Engineer: A tryptophan sits among tyrosines on a helix of our target, 6-pyruvoyl tetrahydrobiopterin synthase, and a 78-residue minibinder is modelled against that patch.

The target sequence is: MFTLEKRFTFEASHCLHHHDSKCNRLHGHSYALVVEVTAEQLVLDGPKRGMVMDFDDITTYVRPLLVDYLDHHHLNDTLGTDSPTAEFIAYWAYKYLQAHLPHLSAVTVEETPTTRATYRPRPGARVLPNEGEDGHAATLR

The starting binder is: QNENPFPDEEMFEFAVIAMKYLAKQVNKGPLSEKERKRLLARAKYDAVFLPYFEKFPDDPEGQRMLETFKKVMEKLKQ

What kind of evidence do we have on its variants?

Analyst: Every structure and outcome here is a computer prediction, and none is a measurement of binding. In the starting model, the binder's opening loop lies by target Tyr91 and Tyr94, helix 1 crosses that tryptophan, Trp92, and helix 2 runs from target Asp68 to His100.

Engineer: What happens with I17V in helix 1 and Y45R in helix 2 together?

Analyst: The pair is computed to be strongly favorable and becomes the running best. Binder Ile17 only grazes target Leu79 and Gly80, whereas the shorter valine settles against Leu79. Binder Tyr45 touches target Pro64, Tyr96 and His100, with hydrogen bonds to His100 and the Tyr61 backbone. Arginine keeps only Pro64 of these but adds a salt bridge to target Asp68. Binder Arg42 and Asp46 lose their hydrogen bonds to target Tyr69 and Tyr96. Charge pairing and a snugger fit may outweigh those losses, though neither mutation can be credited alone.

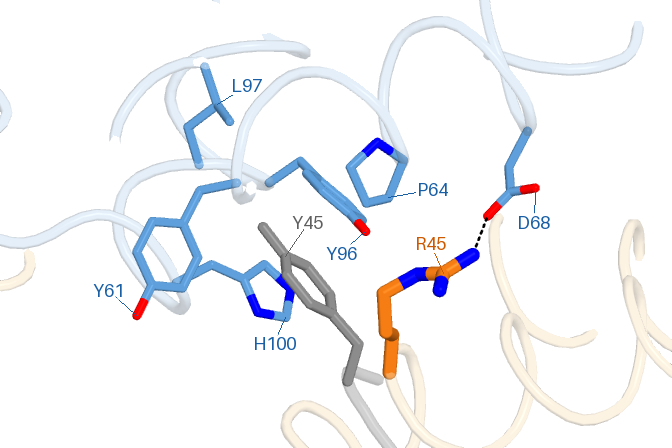
Y45R, with the old side chain in gray, the new one in orange, and target residues including Pro64, Asp68, Tyr96 and His100 in blue. The close-ups each come from a single predicted structure, whose polar contacts are dashed; a bond that most other predictions lack is treated as absent in the text.

Engineer: How does E3W, in the opening loop, fare on that background?

Analyst: It is computed to be unfavorable, so Glu3 stays. The glutamate has only a glancing contact with target Arg126, while tryptophan rests against both Arg126 and Gly124. The added packing may not repay the removal of a negative charge near that arginine.

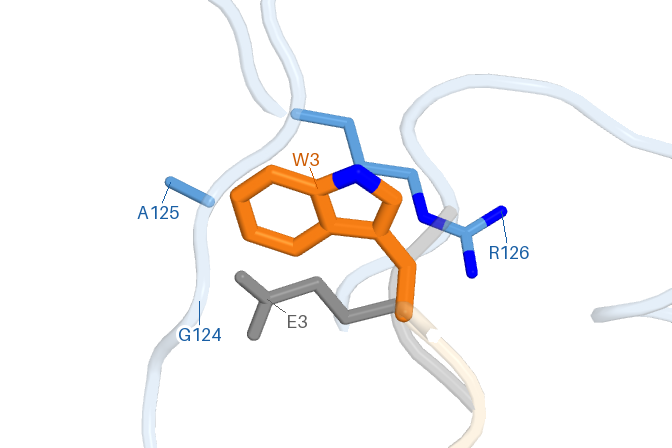
E3W beside target Gly124, Ala125 and Arg126.

Engineer: And R42K, in helix 2?

Analyst: That mutation is computed to be neutral and is not carried forward. Binder Arg42 lies against target Asp68 and Tyr69 and hydrogen bonds to the Asp68 backbone. Lysine keeps both neighbors and bonds to Tyr69 instead. Either long, positive side chain seems to suit this spot.

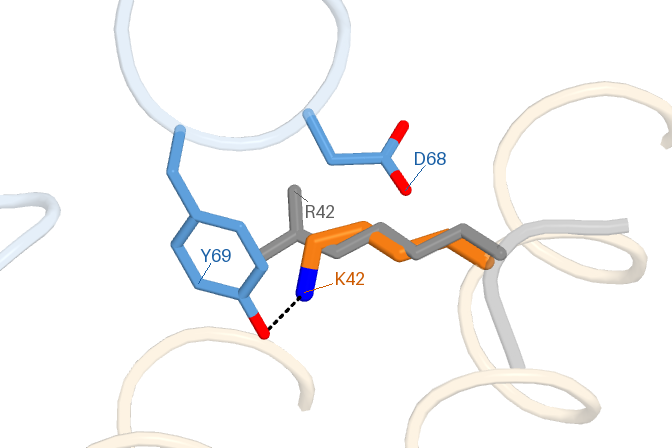
R42K with target Asp68 and Tyr69.

Engineer: What does P5F do in the opening loop?

Analyst: It is computed to be unfavorable, and the running best keeps its proline. Binder Pro5 touches target Tyr94 and Pro121, while phenylalanine shifts to Pro121 and Pro123. Binder Asn2, Asn4 and Phe6 also gain contacts with target Gln98, so the contacts alone don't explain the decline. Proline's rigid ring may help shape the loop.

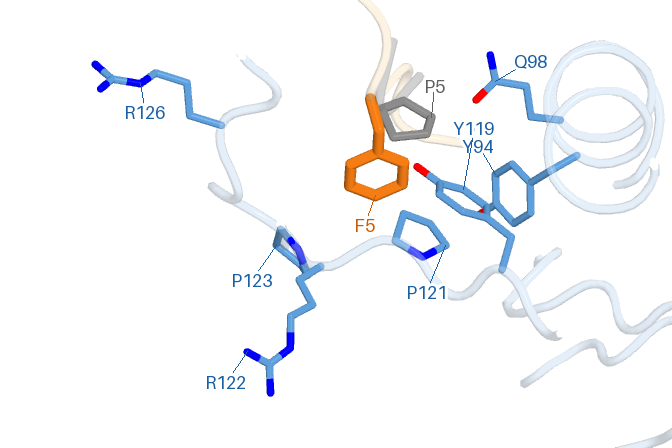
P5F among target residues including Tyr94, Gln98, Pro121 and Pro123.

Engineer: Suppose helix 1 takes both M11V and V17R.

Analyst: This variant is computed to be strongly unfavorable, and both mutations are dropped. In the running best, binder Met11 leans on target Lys95, and binder Val17 on target Leu79. The variant has no reliably predicted placement, so its contacts are unknown. A charge against leucine could be costly, as could a shorter, branched residue at position 11, but the two effects can't be separated.

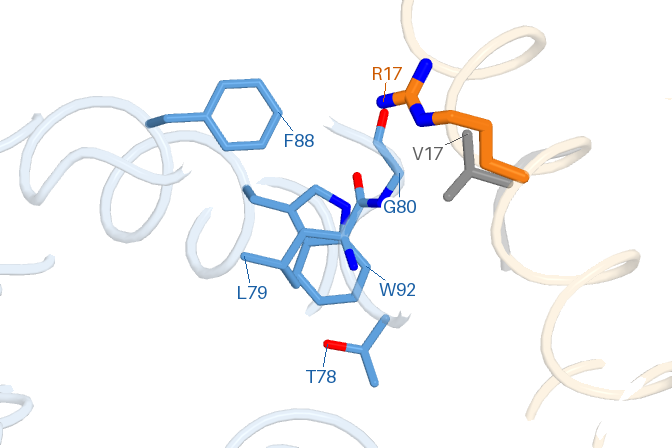
V17R, laid onto the earlier design's pose, near target Thr78, Leu79, Gly80, Phe88 and Trp92.

Engineer: What about A18V, in the same helix?

Analyst: A18V is computed to be strongly favorable and joins the running best. Binder Ala18 hardly reaches target Tyr69, whereas valine presses against target Trp92. Binder Glu10 also gains packing with target Tyr91, and binder Asp46 regains its hydrogen bond to target Tyr96. Valine's extra methyl groups probably fill a hydrophobic gap beside the tryptophan ring.

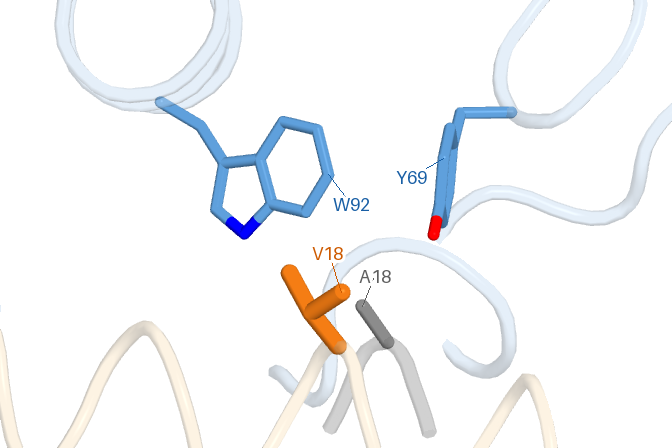
A18V with target Tyr69 and Trp92.

Engineer: How do F6Y in the loop and V48I in helix 2 do as a pair?

Analyst: Together they are computed to be unfavorable, so neither is kept. Binder Phe6 nestles among target Tyr91, Tyr94, Lys95 and Tyr119. Tyrosine holds those contacts and adds a hydrogen bond to the Tyr91 backbone, but the backbone bonds from binder positions 4 and 6 to target Arg126 disappear. Binder Ile48 touches target Ala99 and His100 just as valine does. Either enlargement could be responsible.

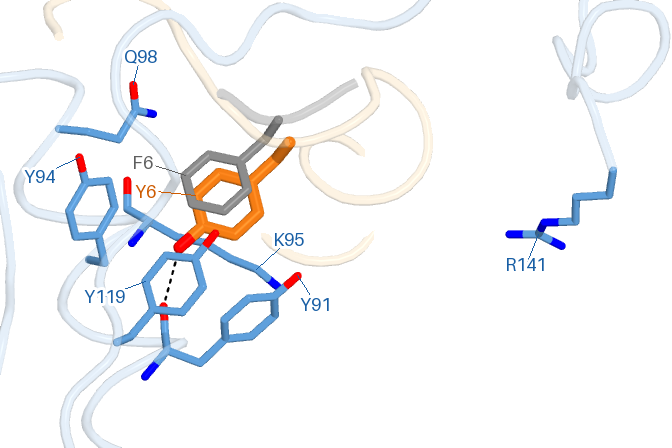
F6Y among target residues including Tyr91, Tyr94, Lys95 and Tyr119.

Engineer: What is the result for Y21F, in helix 1?

Analyst: It is computed to make essentially no difference, and the running best is unchanged. Both rings lie against target Tyr69 and Thr78, which suggests that the hydroxyl of binder Tyr21 contributes little.

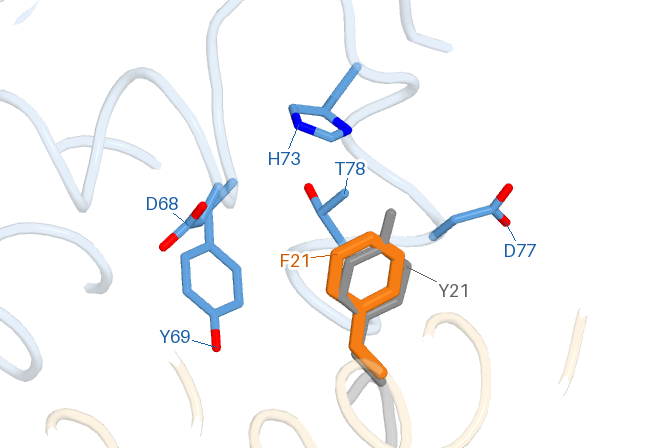
Y21F near target Asp68, Tyr69, His73, Asp77 and Thr78.

Engineer: And V48L in helix 2, by itself?

Analyst: Leucine there is computed to be unfavorable, so valine remains. Binder Val48 covers target Ala99 and His100, but leucine meets only His100, and binder Asp46 loses its hydrogen bond to target Tyr96. Valine branches closer to the backbone, which may place its methyl groups better against the small alanine.

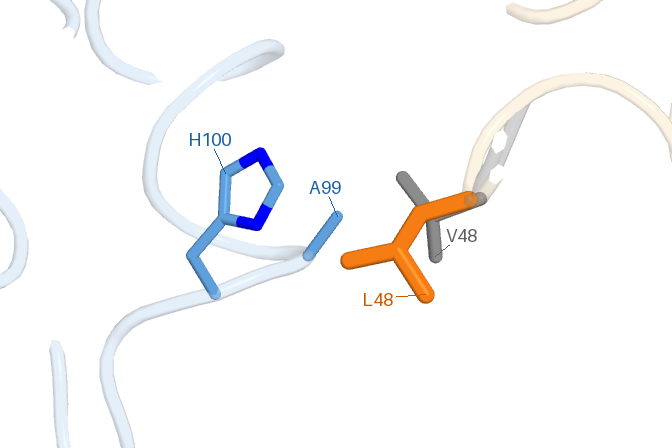
V48L beside target Ala99 and His100.

Engineer: Where does F14L, in helix 1, come out?

Analyst: It is computed to be unfavorable and is set aside. Binder Phe14 spans target Trp92, Lys95 and Tyr96, while leucine no longer reaches Tyr96. Other contacts shift both ways: binder Val18 picks up target Tyr69, for example, and binder Pro5 lets go of target Tyr94. A broad, flat ring seems to cover this aromatic surface better than a smaller aliphatic group.

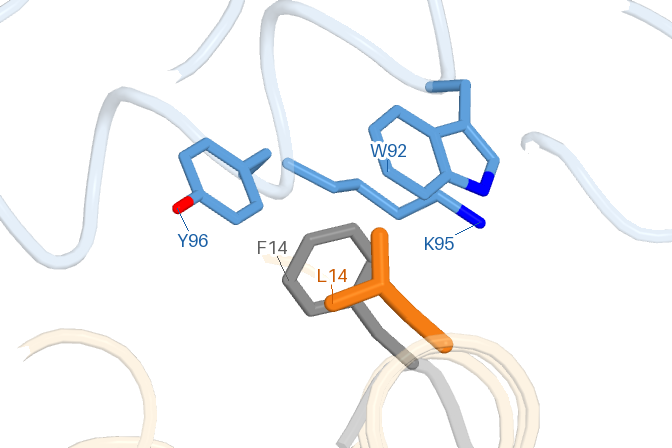
F14L against target Trp92, Lys95 and Tyr96.

Engineer: What if R42K is combined with F49E, both in helix 2?

Analyst: The combination is computed to be strongly unfavorable, and the running best stands. Beforehand, binder Arg42 forms a salt bridge with target Asp68, and binder Phe49 rests on target Tyr96 and Ala99. Afterward, no dependable arrangement of the complex emerges. Since R42K alone is neutral on an earlier background, suspicion falls on F49E, which would put a charge on a largely nonpolar patch, though it isn't isolated here.

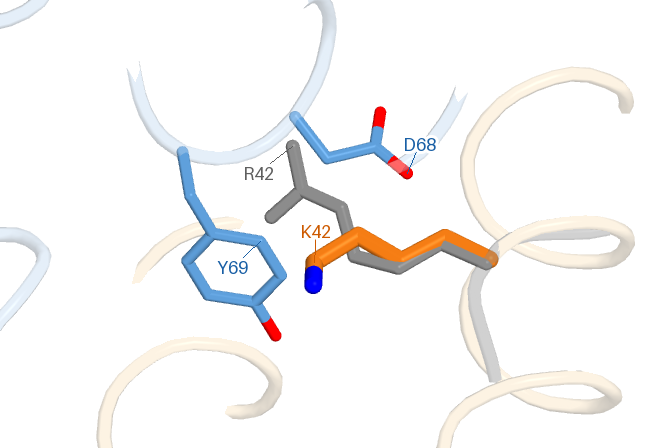
R42K, laid onto the earlier design's pose, with target Asp68 and Tyr69.

Engineer: How does the opening loop take F6W?

Analyst: The larger ring is computed to be unfavorable, so Phe6 is retained. Tryptophan keeps phenylalanine's packing partners, adds target Gln98, and hydrogen bonds to target Tyr91 and Tyr119. However, the loop's backbone bonds to target Arg126 go, as does the contact of binder Pro5 with target Tyr94. The variant containing F6Y loses the same Arg126 bonds, so extra bulk here may displace the loop.

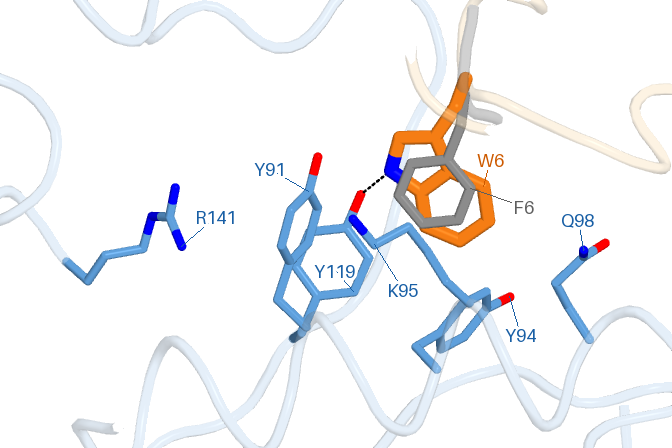
F6W among target residues including Tyr91, Tyr94, Gln98 and Tyr119.

Engineer: What does Y21H give in helix 1?

Analyst: It is computed to be favorable and becomes the new running best. Binder Tyr21 touches target Tyr69 and Thr78, and histidine keeps only Thr78. Binder Arg42 now hydrogen bonds to Tyr69, while binder Asn2 loses its contacts with target Leu101, Pro102 and His103. One reading is that a smaller, polar ring suits the threonine and leaves Tyr69 available to the arginine.

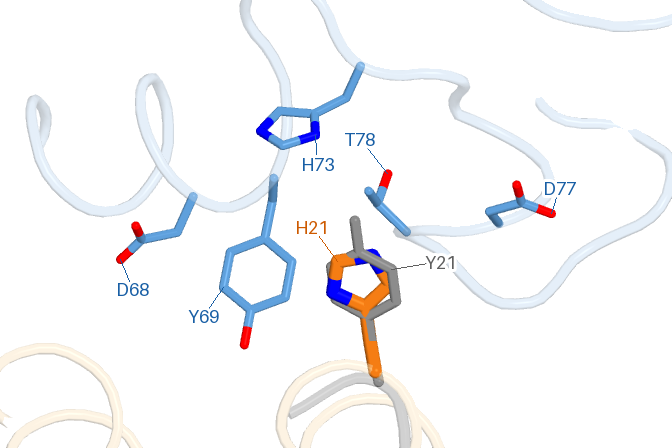
Y21H near target Asp68, Tyr69, His73, Asp77 and Thr78.

Engineer: And H21L at that same position?

Analyst: That is computed to be strongly unfavorable, so histidine stays. Leucine keeps target Thr78 and regains target Tyr69, but binder Val17 comes away from target Leu79 and Gly80, and binder Val18 from target Trp92. Lost polarity is unlikely to be the whole cause, since phenylalanine does as well as tyrosine here. A flat ring may let helix 1 seat in a way that branched leucine does not.

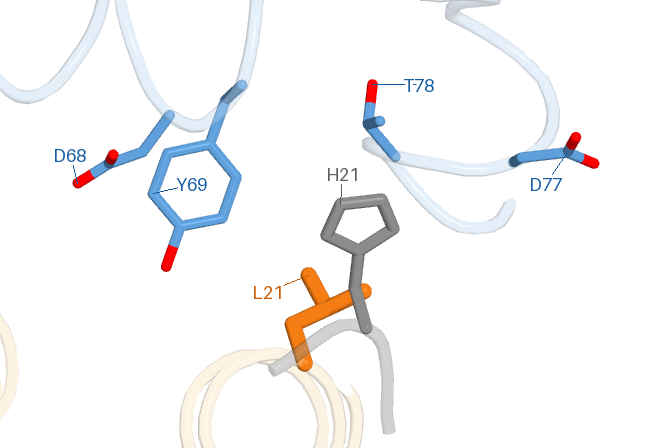
H21L near target Asp68, Tyr69, Asp77 and Thr78.

Engineer: What about T68I, in the binder's helix 3?

Analyst: It is computed to be neutral and is not adopted. Neither threonine nor isoleucine makes lasting contact with the target, which is consistent with a position outside the interface.

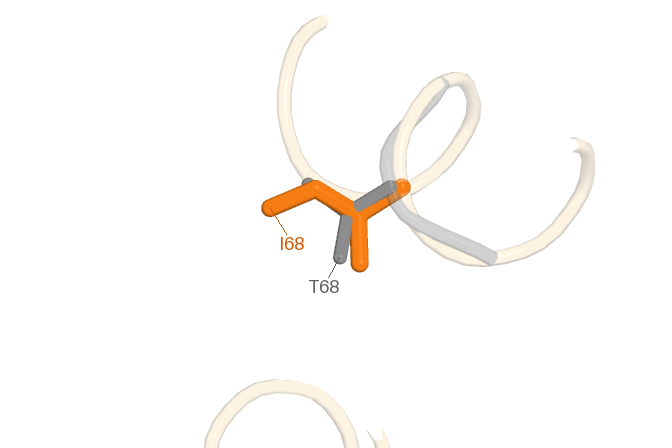
T68I, with no target residue close enough to be drawn.

Engineer: How about E3D in the loop together with F14Y in helix 1?

Analyst: The two are computed to be unfavorable, leaving the running best as it is. Binder Glu3 by now forms a salt bridge with target Arg126, which the shorter aspartate scarcely reaches. Binder Tyr14 keeps phenylalanine's packing and adds hydrogen bonds to the backbone of target Trp92 and Tyr96, but binder Asp46 loses its bond to Tyr96. The cost could come from the missing salt bridge, from accommodating the hydroxyl, or from both.

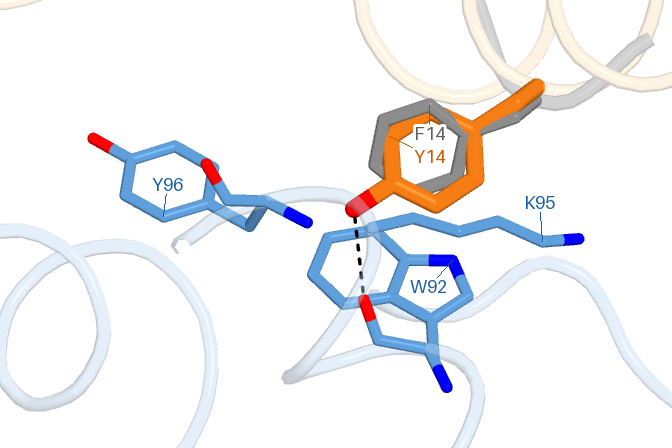
F14Y against target Trp92, Lys95 and Tyr96.

Engineer: And F49W, in helix 2?

Analyst: It is computed to be about even with the running best, which keeps Phe49. Tryptophan holds the same contacts with target Tyr96 and Ala99 and extends to His100. Binder Asn4 and Phe6 gain target Gln98, and binder Val18 gains target Tyr69, while binder Asp46 loses its bond to Tyr96. The position appears to have room for a larger aromatic ring without benefiting from it.

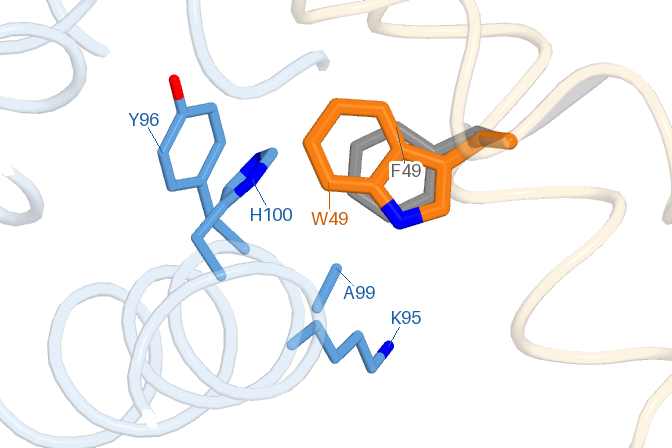
F49W beside target Lys95, Tyr96, Ala99 and His100.

Engineer: Which design ranks highest overall?

Analyst: The one carrying I17V, A18V, Y21H and Y45R. It is computed to be far more favorable than the start, and its interface is predicted with confidence.

Its sequence is: QNENPFPDEEMFEFAVVVMKHLAKQVNKGPLSEKERKRLLARAKRDAVFLPYFEKFPDDPEGQRMLETFKKVMEKLKQ

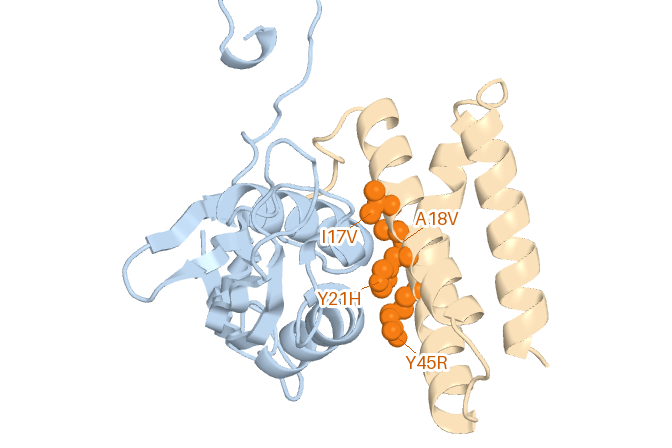
The whole final complex, with the target in pale blue, the binder in pale orange, and side chains that differ from the start as orange spheres.

Engineer: So what does this target want from a binder?

Analyst: The predictions favor aromatic rings along the target helix that runs through Tyr91 and His100. Binder Phe6 lies by target Tyr91 and Tyr94, Phe14 across target Trp92, Lys95 and Tyr96, and Phe49, or equally tryptophan, on target Tyr96 and Ala99. Compact valines fill in around them, at binder position 18 against target Trp92, 17 against Leu79, and 48 against Ala99 and His100. Val18 gives the largest gain attributable to a single mutation.

Around that core, the modelled charges are complementary. Binder Arg38 and Arg45 pair with target Asp68, with arginine or lysine at position 42 alongside. Binder Lys24, Glu10 and Glu3 pair with target Asp77, Lys95 and Arg126 respectively, though positions 10, 24 and 38 are never varied. At binder position 21, a ring is preferred, and histidine does best of those tried.

The predictions argue against leucine at 14, 21 or 48, and against bulkier rings at loop positions 3, 5 and 6, even when they add contacts. Charges at 17 and 49 also look best avoided, with less certainty, because each appears only alongside another mutation.